Q: What stands out on this target's surface, and what are we starting from?

A: An exposed phenylalanine near the start of the chain, a broad aromatic face amid mostly smaller side chains. The target is a DUF7083 domain-containing protein from Meloidogyne, the root-knot nematodes, and the stretch used may be only one domain of it. The binder is a 63-residue minibinder of three helices.

Target sequence: MATFTAEQFQQLMQVLGANANNSAAASLASALDSRIGKFYYEPEAGQTFEVWYKRYSNFFLEEGKSLDDSAKVRLLVGKIGESEYATFSNAVLPSTPDQLKFKDAVCKLKDLFGDKRSLFV

Starting binder sequence: SLSRAMKLKFARQWKAILILEELMEKGELTEEERKMFLRPMRQNPANVRVMKAVYEEVMRELQ

Co-folded model of the target and the binder:
Amino acid sequence: MATFTAEQFQQLMQVLGANANNSAAASLASALDSRIGKFYYEPEAGQTFEVWYKRYSNFFLEEGKSLDDSAKVRLLVGKIGESEYATFSNAVLPSTPDQLKFKDAVCKLKDLFGDKRSLFV
Amino acid sequence: SLSRAMKLKFARQWKAILILEELMEKGELTEEERKMFLRPMRQNPANVRVMKAVYEEVMRELQ
Repeated sequence: MATFTAEQFQQLMQVLGANANNSAAASLASALDSRIGKFYYEPEAGQTFEVWYKRYSNFFLEEGKSLDDSAKVRLLVGKIGESEYATFSNAVLPSTPDQLKFKDAVCKLKDLFGDKRSLFV
Repeated sequence: SLSRAMKLKFARQWKAILILEELMEKGELTEEERKMFLRPMRQNPANVRVMKAVYEEVMRELQ
């Protein structure tokens, strides 16, 4: 006969902890944020979004696999420059960036910040 | 990416979830305890998903 007590329940709930300010998801996103470099669009120097994403995609697709889409999008848009964010934010209207799925945000950024030389061939 | 201390903390949290789920299935939680356990799981599913992933990573490293 197992005797499970209210005290044992409280101990398990203390281990589990609050899911508020020090959550596992926030901690993972913060750890990834520190390792991802910022993207600035300089196509003349070969700095397009696709080149940047190729360098950092593993942090989103592998190490950040357990993050949901909204957390991945927040991480992604936090790593682009101010002018790039303004361009991106305007381009997705009437949506806001936080309403996008991760793959759609990536695709949009590739379209906006790509190699412009062959855009209208 | 996460420190070892953080990984162990989140893995321990996942273990606590597994224990509480087993007790709930056995009918060993009161109705109030069941509500107290399930509420944060329903409010923060993203955290549960990450806790599970971290636990699985830690267990693989111990092989």

Q: Where does that phenylalanine sit, and what surrounds it?

A: It is the target's Phe9. Near it lie Leu12, Met13 and Leu16, a greasy strip along the same helix. Further on come small residues, Ser23, Ala24 and Ala25, then Leu28, and beside them a loop through Lys65 and Ser66. In the starting model, the binder's Leu20, Leu29, Glu33 and Met36 lie against Phe9, Val50 covers the alanines, and Asn47 and Arg49 make hydrogen bonds.

Q: How far can we trust this?

A: As prediction only. The structures are computed, and each verdict condenses how a structure prediction model sees the interface, not a bench measurement. Whether any of these designs truly binds is unknown.

Q: Take A46V with R49K, both in the binder's helix 3. Would you kindly tell me whether the variant is a gain or a loss for binding, in your view?

A: Seemingly a loss, and a large one by prediction, so the starting design stays the current lead. There, Ala46 only grazes the target's Ala25 and Asp68, while Arg49 hydrogen-bonds to the backbone of Lys65 and Ser66 and rests on Ser66. The variant's modelled complex is too unsettled to read new contacts. Lysine keeps arginine's positive charge but offers fewer hydrogen bonds, which may matter; the pair can't be separated here.

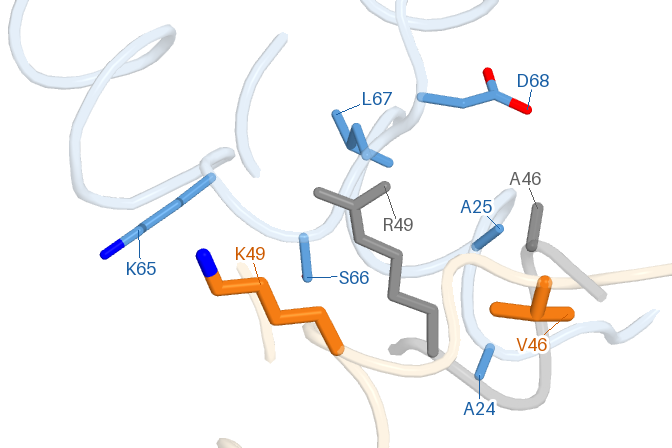
Close-up of R49K and A46V, with the old side chains gray, the new ones orange and the target's residues, including Lys65, Ser66 and Asp68, blue; the variant is laid onto the earlier design's pose. Each close-up shows one of several predicted models, with close polar atoms joined by dashes; a bond that most other predictions lack is treated as absent in the text.

Q: After P40F, in helix 2, how well does this binder bind?

A: Probably better than before, so the mutation is carried forward and the current lead now has Phe40. Pro40 has no steady contact with the target; Phe40 lies against the target's Leu16. That comes with losses: Gln13 no longer hydrogen-bonds to Leu16's backbone, Leu29 leaves Phe9, and Phe37 leaves Leu16. A likely reason for the predicted gain is that a large nonpolar ring suits a nonpolar leucine.

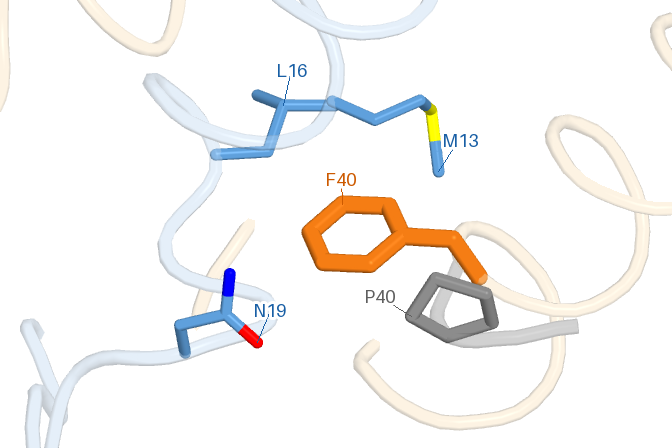
Close-up of P40F, with the target's Met13, Leu16 and Asn19.

Q: Would S1R, in the opening loop, together with M36F, in helix 2, make the binder better?

A: Probably not; it looks much worse in the predictions, and the current lead stands. Ser1 has only marginal contact with the target's Ala31, Arg35 and Glu63, and Arg1 finds nothing steady. Met36 sits on Phe9, whereas Phe36 reaches Phe9, Met13, Ala18, Ala20, Ser23 and Ala26. Yet the whole pose shifts: Leu2 loses Ser27 and Leu28, and Phe10 loses Ala24. Perhaps the bulkier ring doesn't fit the original arrangement, though the two mutations can't be told apart.

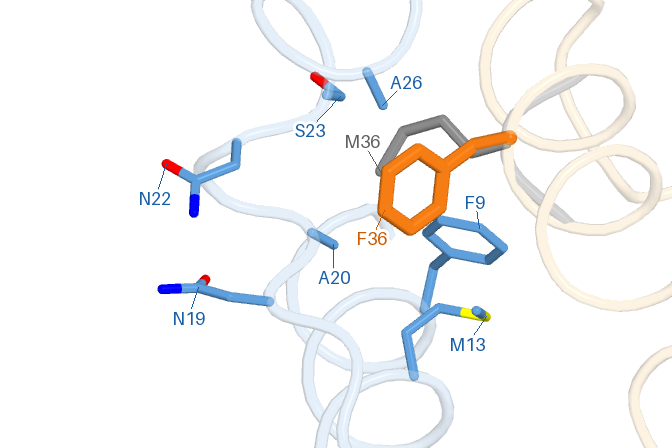
Close-up of M36F, with the earlier binder laid onto the new pose and the target's Phe9, Met13, Ser23 and Ala26 among the residues drawn.

Q: Now S1Y alone. Would you kindly tell me whether the variant is a gain or a loss for binding, in your view?

A: Seemingly a loss, a plain one by prediction, and the current lead is unchanged. Ser1 merely brushes Ala31, Arg35 and Glu63 on the target. Tyr1 makes firmer contact, with Leu32, Arg35 and Glu63. More contact comes with a poorer predicted result, and the contacts don't say why.

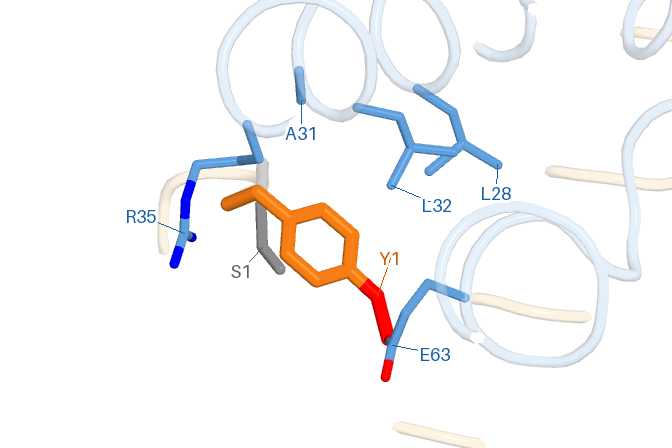
Close-up of S1Y, with the target's Leu28, Ala31, Leu32, Arg35 and Glu63.

Q: After F10L, in helix 1, and N47Q, in helix 3, how well does this binder bind?

A: Probably far less well than before, so neither mutation is kept. In the current lead, Phe10 covers the target's Ser23, Ala24 and Ser27. Asn47 touches and hydrogen-bonds to Ser23, and also bonds to the backbone of Ala24 and Ala25. Leu10 and Gln47 have no steady contact in the shifted pose, where Leu2 also loses Ser27 and Leu28, and Arg49 loses its bond to Lys65's backbone. Glutamine keeps asparagine's amide but is longer, so size may be part of the trouble; the share of each mutation is unknown.

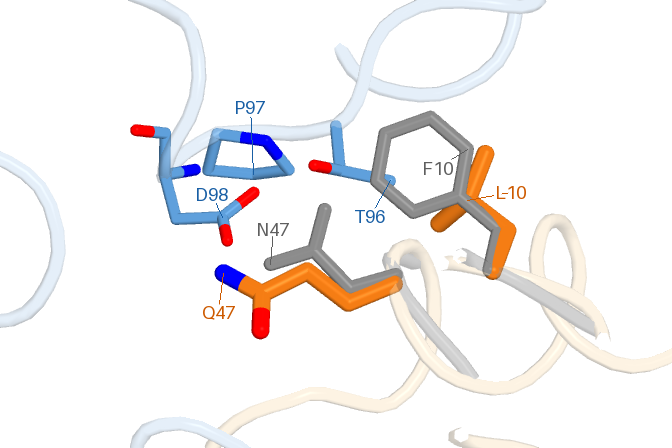
Close-up of N47Q and F10L, with the earlier binder laid onto the new pose and the target's Thr96, Pro97 and Asp98.

Q: Would W14Y with K15L, neighbours in helix 1, make the binder better?

A: Probably, yes. Both mutations are carried forward, so the current lead now has Tyr14, Leu15 and Phe40. Neither position has a steady contact with the target before or after, and the only listed change is that Ile19 loses its hold on the target's Leu12. The contacts therefore don't explain the predicted gain, and it belongs to the pair, not to either mutation.

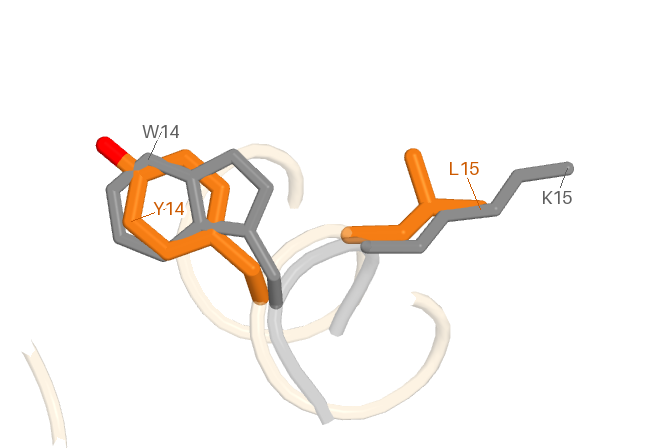
Close-up of W14Y and K15L, with no target residue near enough to be drawn.

Q: Next, F40W in helix 2 with R49K in helix 3. Would you kindly tell me whether the variant is a gain or a loss for binding, in your view?

A: Seemingly a loss, a plain one in the predictions, and the current lead stays. Phe40 rests on the target's Leu16; Trp40 reaches Met13 as well, and Leu29 regains Phe9. Arg49, however, gives way to a lysine that still touches Ser66 but no longer hydrogen-bonds to the backbone of Lys65 and Ser66. Those lost bonds may outweigh the added contact, but the tryptophan isn't tested alone.

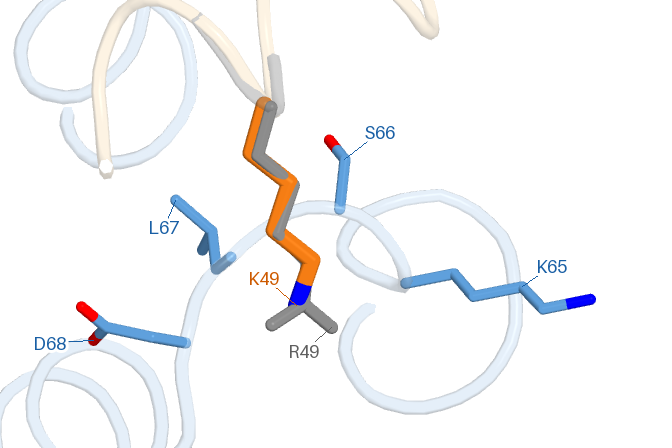
Close-up of R49K, with the target's Lys65, Ser66, Leu67 and Asp68.

Q: After P45K, at the start of helix 3, how well does this binder bind?

A: Probably about as well as before, so the current lead keeps Pro45. Neither proline nor lysine has a steady contact with the target. Elsewhere Leu29 gains Phe9, and Arg49 adds a hydrogen bond to Leu67's backbone, without a predicted benefit. A position facing away from the target may simply tolerate the change.

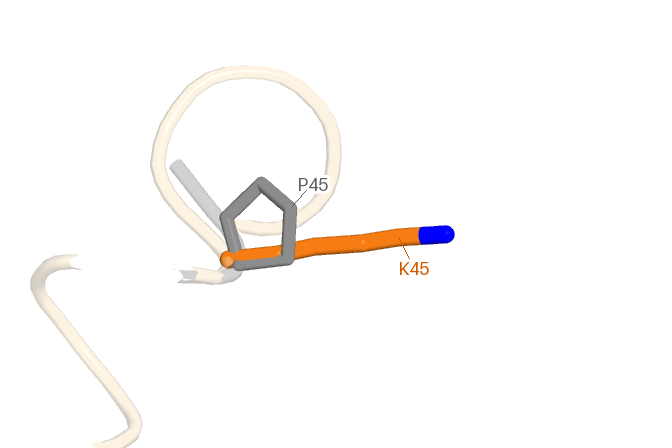
Close-up of P45K, with no target residue near enough to be drawn.

Q: Would K9Y, in helix 1, with E33D, in helix 2, make the binder better?

A: Probably not; it looks much worse by prediction, and the current lead holds. Lys9 has no steady contact to lose, while Glu33 lies against the target's Phe9. The variant's complex isn't predicted clearly enough to show what replaces them. Aspartate keeps the negative charge on a shorter side chain, so it may reach Phe9 less well, but tyrosine at 9 could equally be involved.

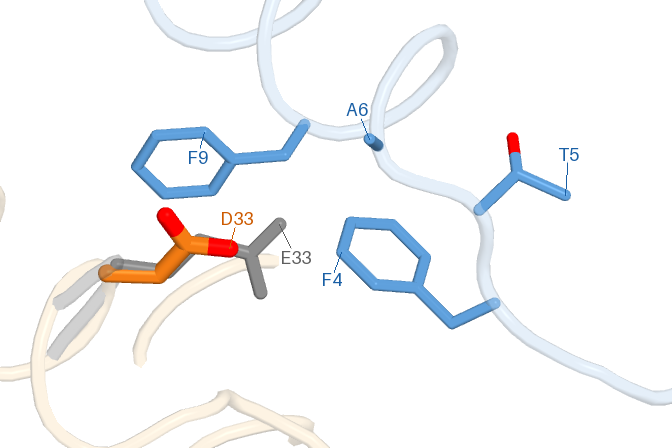
Close-up of E33D laid onto the earlier design's pose, with the target's Phe4, Thr5, Ala6 and Phe9.

Q: Consider A16K, in helix 1, and V50L, in helix 3. Would you kindly tell me whether the variant is a gain or a loss for binding, in your view?

A: Seemingly a loss, and a large one as modelled; the current lead is kept. Ala16 sits against the target's Val15 and Leu16, and Val50 covers Ala24, Ala25, Leu28 and Ser66. No dependable contacts can be read for the replacements. A charged lysine among nonpolar residues is a plausible problem, as is a larger leucine over the alanines, but nothing here separates them.

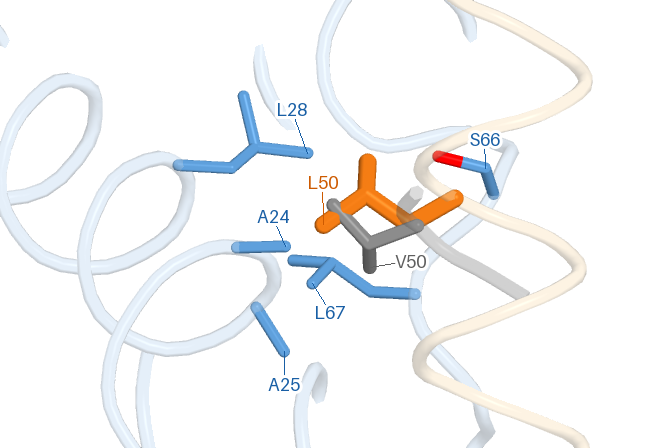
Close-up of V50L, with the target's Ala24, Ala25, Leu28, Ser66 and Leu67.

Q: After F37L, in helix 2, and R49H, in helix 3, how well does this binder bind?

A: Probably far less well than before, leaving the current lead in place. Phe37 has only a faint touch on the target's Met13, and Leu37 has nothing steady. Arg49's hydrogen bonds to the backbone of Lys65 and Ser66 disappear, though His49 still touches Ser66. Ala16 also loses Leu16. The missing bonds are a likely contributor, histidine being shorter than arginine, but the mutations came together.

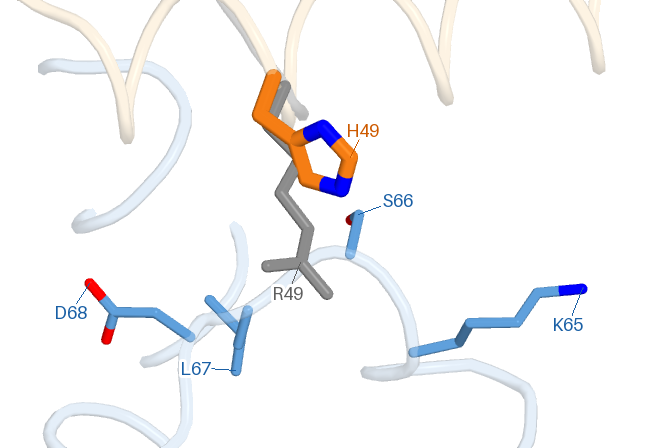
Close-up of R49H, with the target's Lys65, Ser66, Leu67 and Asp68.

Q: Would L2Y, in the opening loop, make the binder better?

A: Probably not; it looks much worse in the predictions, so Leu2 stays in the current lead. Leu2 nestles on the target's Ser27 and Leu28, whereas Tyr2 finds no steady partner and the pose moves. Leu29 gains Phe9, but Phe10 loses Ser23, Gln13 loses Leu16, and Asn47 loses its hydrogen bond to Ala25's backbone. The larger, more polar side chain probably doesn't suit leucine's place.

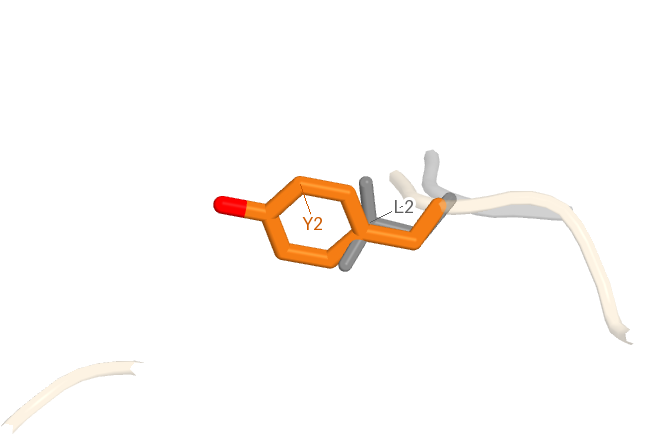
Close-up of L2Y, with the earlier binder laid onto the new pose and no target residue near enough to be drawn.

Q: R49L changes helix 3 by itself. Would you kindly tell me whether the variant is a gain or a loss for binding, in your view?

A: Seemingly a loss, a large one by prediction, and the current lead keeps Arg49. That arginine hydrogen-bonds to the backbone of the target's Lys65 and Ser66 and rests on Ser66. With leucine, the model settles on no clear arrangement. Leucine's side chain can't hydrogen-bond, which is a likely reason, and here no second mutation clouds the picture.

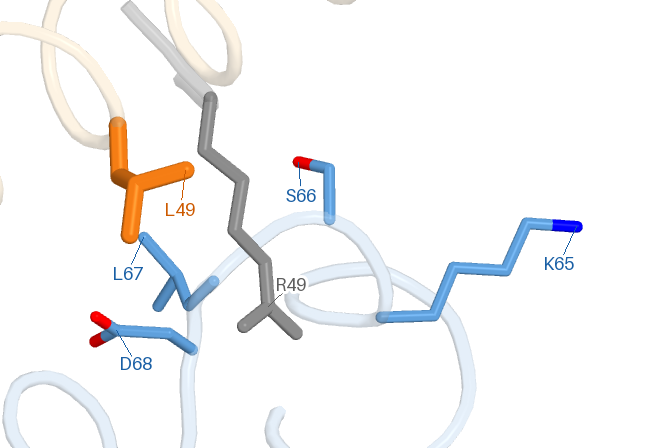
Close-up of R49L, with the target's Lys65, Ser66, Leu67 and Asp68.

Q: After E28R, in the loop between helices 1 and 2, and E33Y, in helix 2, how well does this binder bind?

A: Probably less well than before, so the current lead keeps both glutamates. Glu28 just grazes the target's Phe4; Arg28 grazes Ala2 and Phe4. Glu33 sits on Phe9, and Tyr33 covers Ala6 too. Contact is kept or slightly widened, so the contacts don't explain the predicted loss or assign it to either mutation.

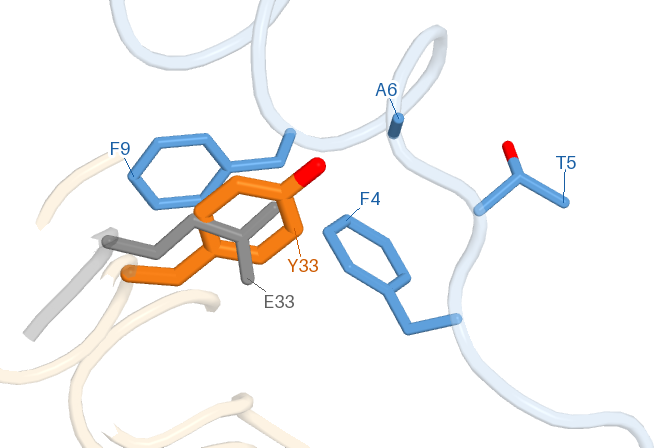
Close-up of E33Y, with the target's Phe4, Thr5, Ala6 and Phe9.

Q: Would N47F, in helix 3, make the binder better?

A: Probably not; it looks much worse as modelled, and the current lead keeps Asn47. Asn47 touches the target's Asn22 and hydrogen-bonds to Ala25's backbone. The variant yields no trustworthy contacts to compare. Phenylalanine is bulkier and its side chain can't hydrogen-bond, so losing that polar link is a reasonable suspect.

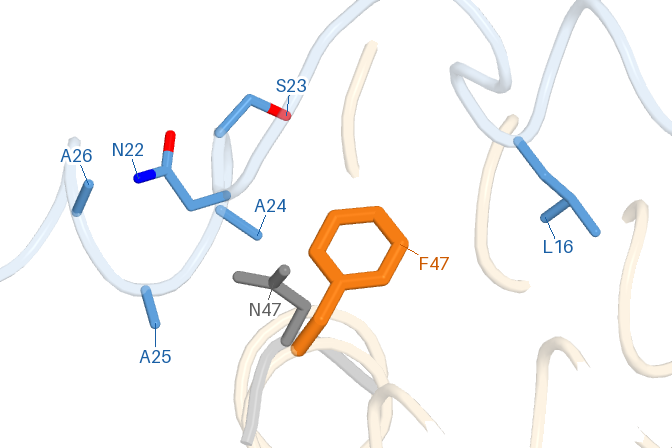
Close-up of N47F laid onto the earlier design's pose, with the target's Asn22, Ser23, Ala24 and Ala25 among the residues drawn.

Q: And I19V, in helix 1: would you kindly tell me whether the variant is a gain or a loss for binding, in your view?

A: Seemingly neither; a wash in the predictions, and the current lead keeps Ile19. Isoleucine only skims the target's Leu12, and valine does the same. The two are both nonpolar and close in size, so little changes.

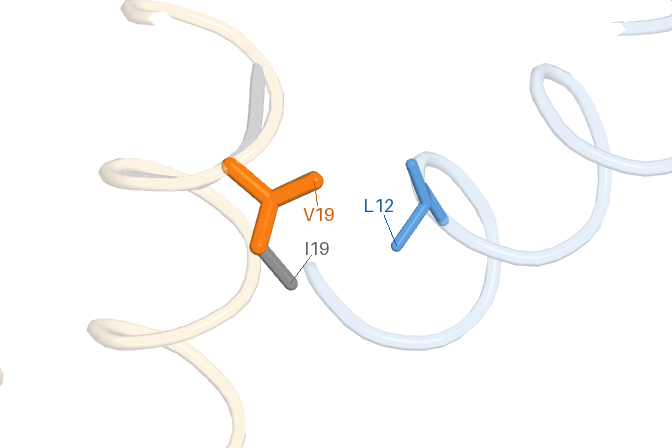
Close-up of I19V, with the target's Leu12.

Q: After Q13Y, in helix 1, how well does this binder bind?

A: Probably far less well than before, so Gln13 stays in the current lead. Gln13 hydrogen-bonds to Val15's backbone and lies against the target's Val15 and Leu16. Tyr13 keeps only the contact with Val15. The lost hydrogen bond probably matters, along with the lost contact on Leu16.

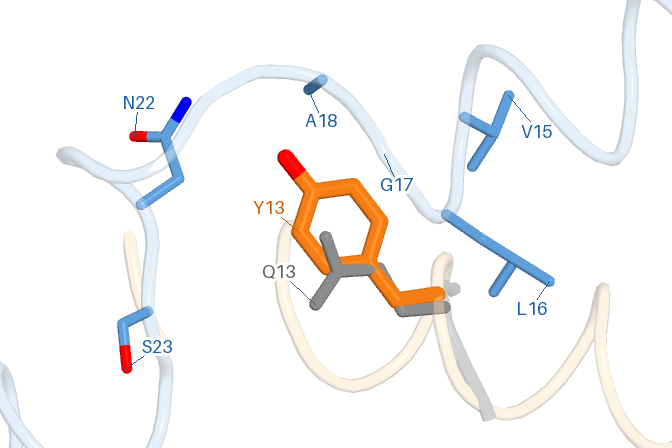
Close-up of Q13Y, with the target's Val15, Leu16, Asn22 and Ser23 among the residues drawn.

Q: Which design comes out ahead overall?

A: The one carrying P40F, W14Y and K15L, predicted to be far better than the starting design.

Final binder sequence: SLSRAMKLKFARQYLAILILEELMEKGELTEEERKMFLRFMRQNPANVRVMKAVYEEVMRELQ

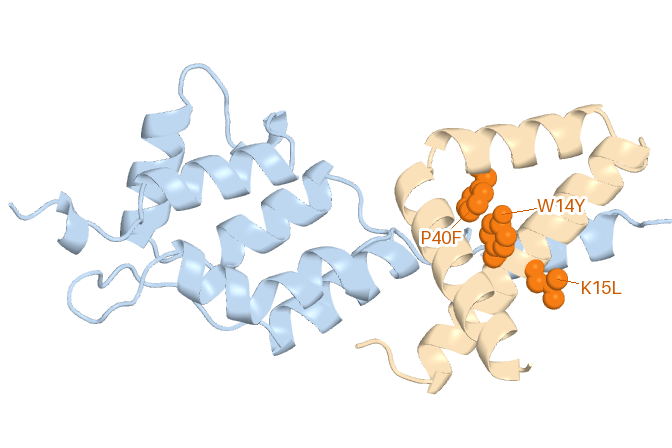
The whole final complex, with the target pale blue, the binder pale orange and the side chains that differ from the start shown as orange spheres.

Q: So what does this target want from a binder?

A: The predictions favor polar side chains that reach the target's backbone at three places: Arg49 at Lys65 and Ser66, Asn47 at Ala25, and Gln13 at Val15. Leucine at 49, phenylalanine at 47 and tyrosine at 13 each look much worse alone. Lysine and histidine at 49 also do poorly, though always beside another mutation.

Between those anchors, the site favors nonpolar side chains that fit. Leu2 suits Ser27 and Leu28 better than tyrosine does, and Phe40 on Leu16 is favored over proline. Phe10, Ala16 and Val50 line the same surface, but their replacements were tested only in pairs, so keeping them is the cautious choice. The same goes for Met36 and Glu33 at Phe9.

Avoid assuming that more contact means better binding: Tyr1 touches more of the target than Ser1 and is still predicted to be worse. Positions 19 and 45 tolerate the one change tried at each. The gain from Tyr14 and Leu15 is worth keeping as a pair, with its cause left open.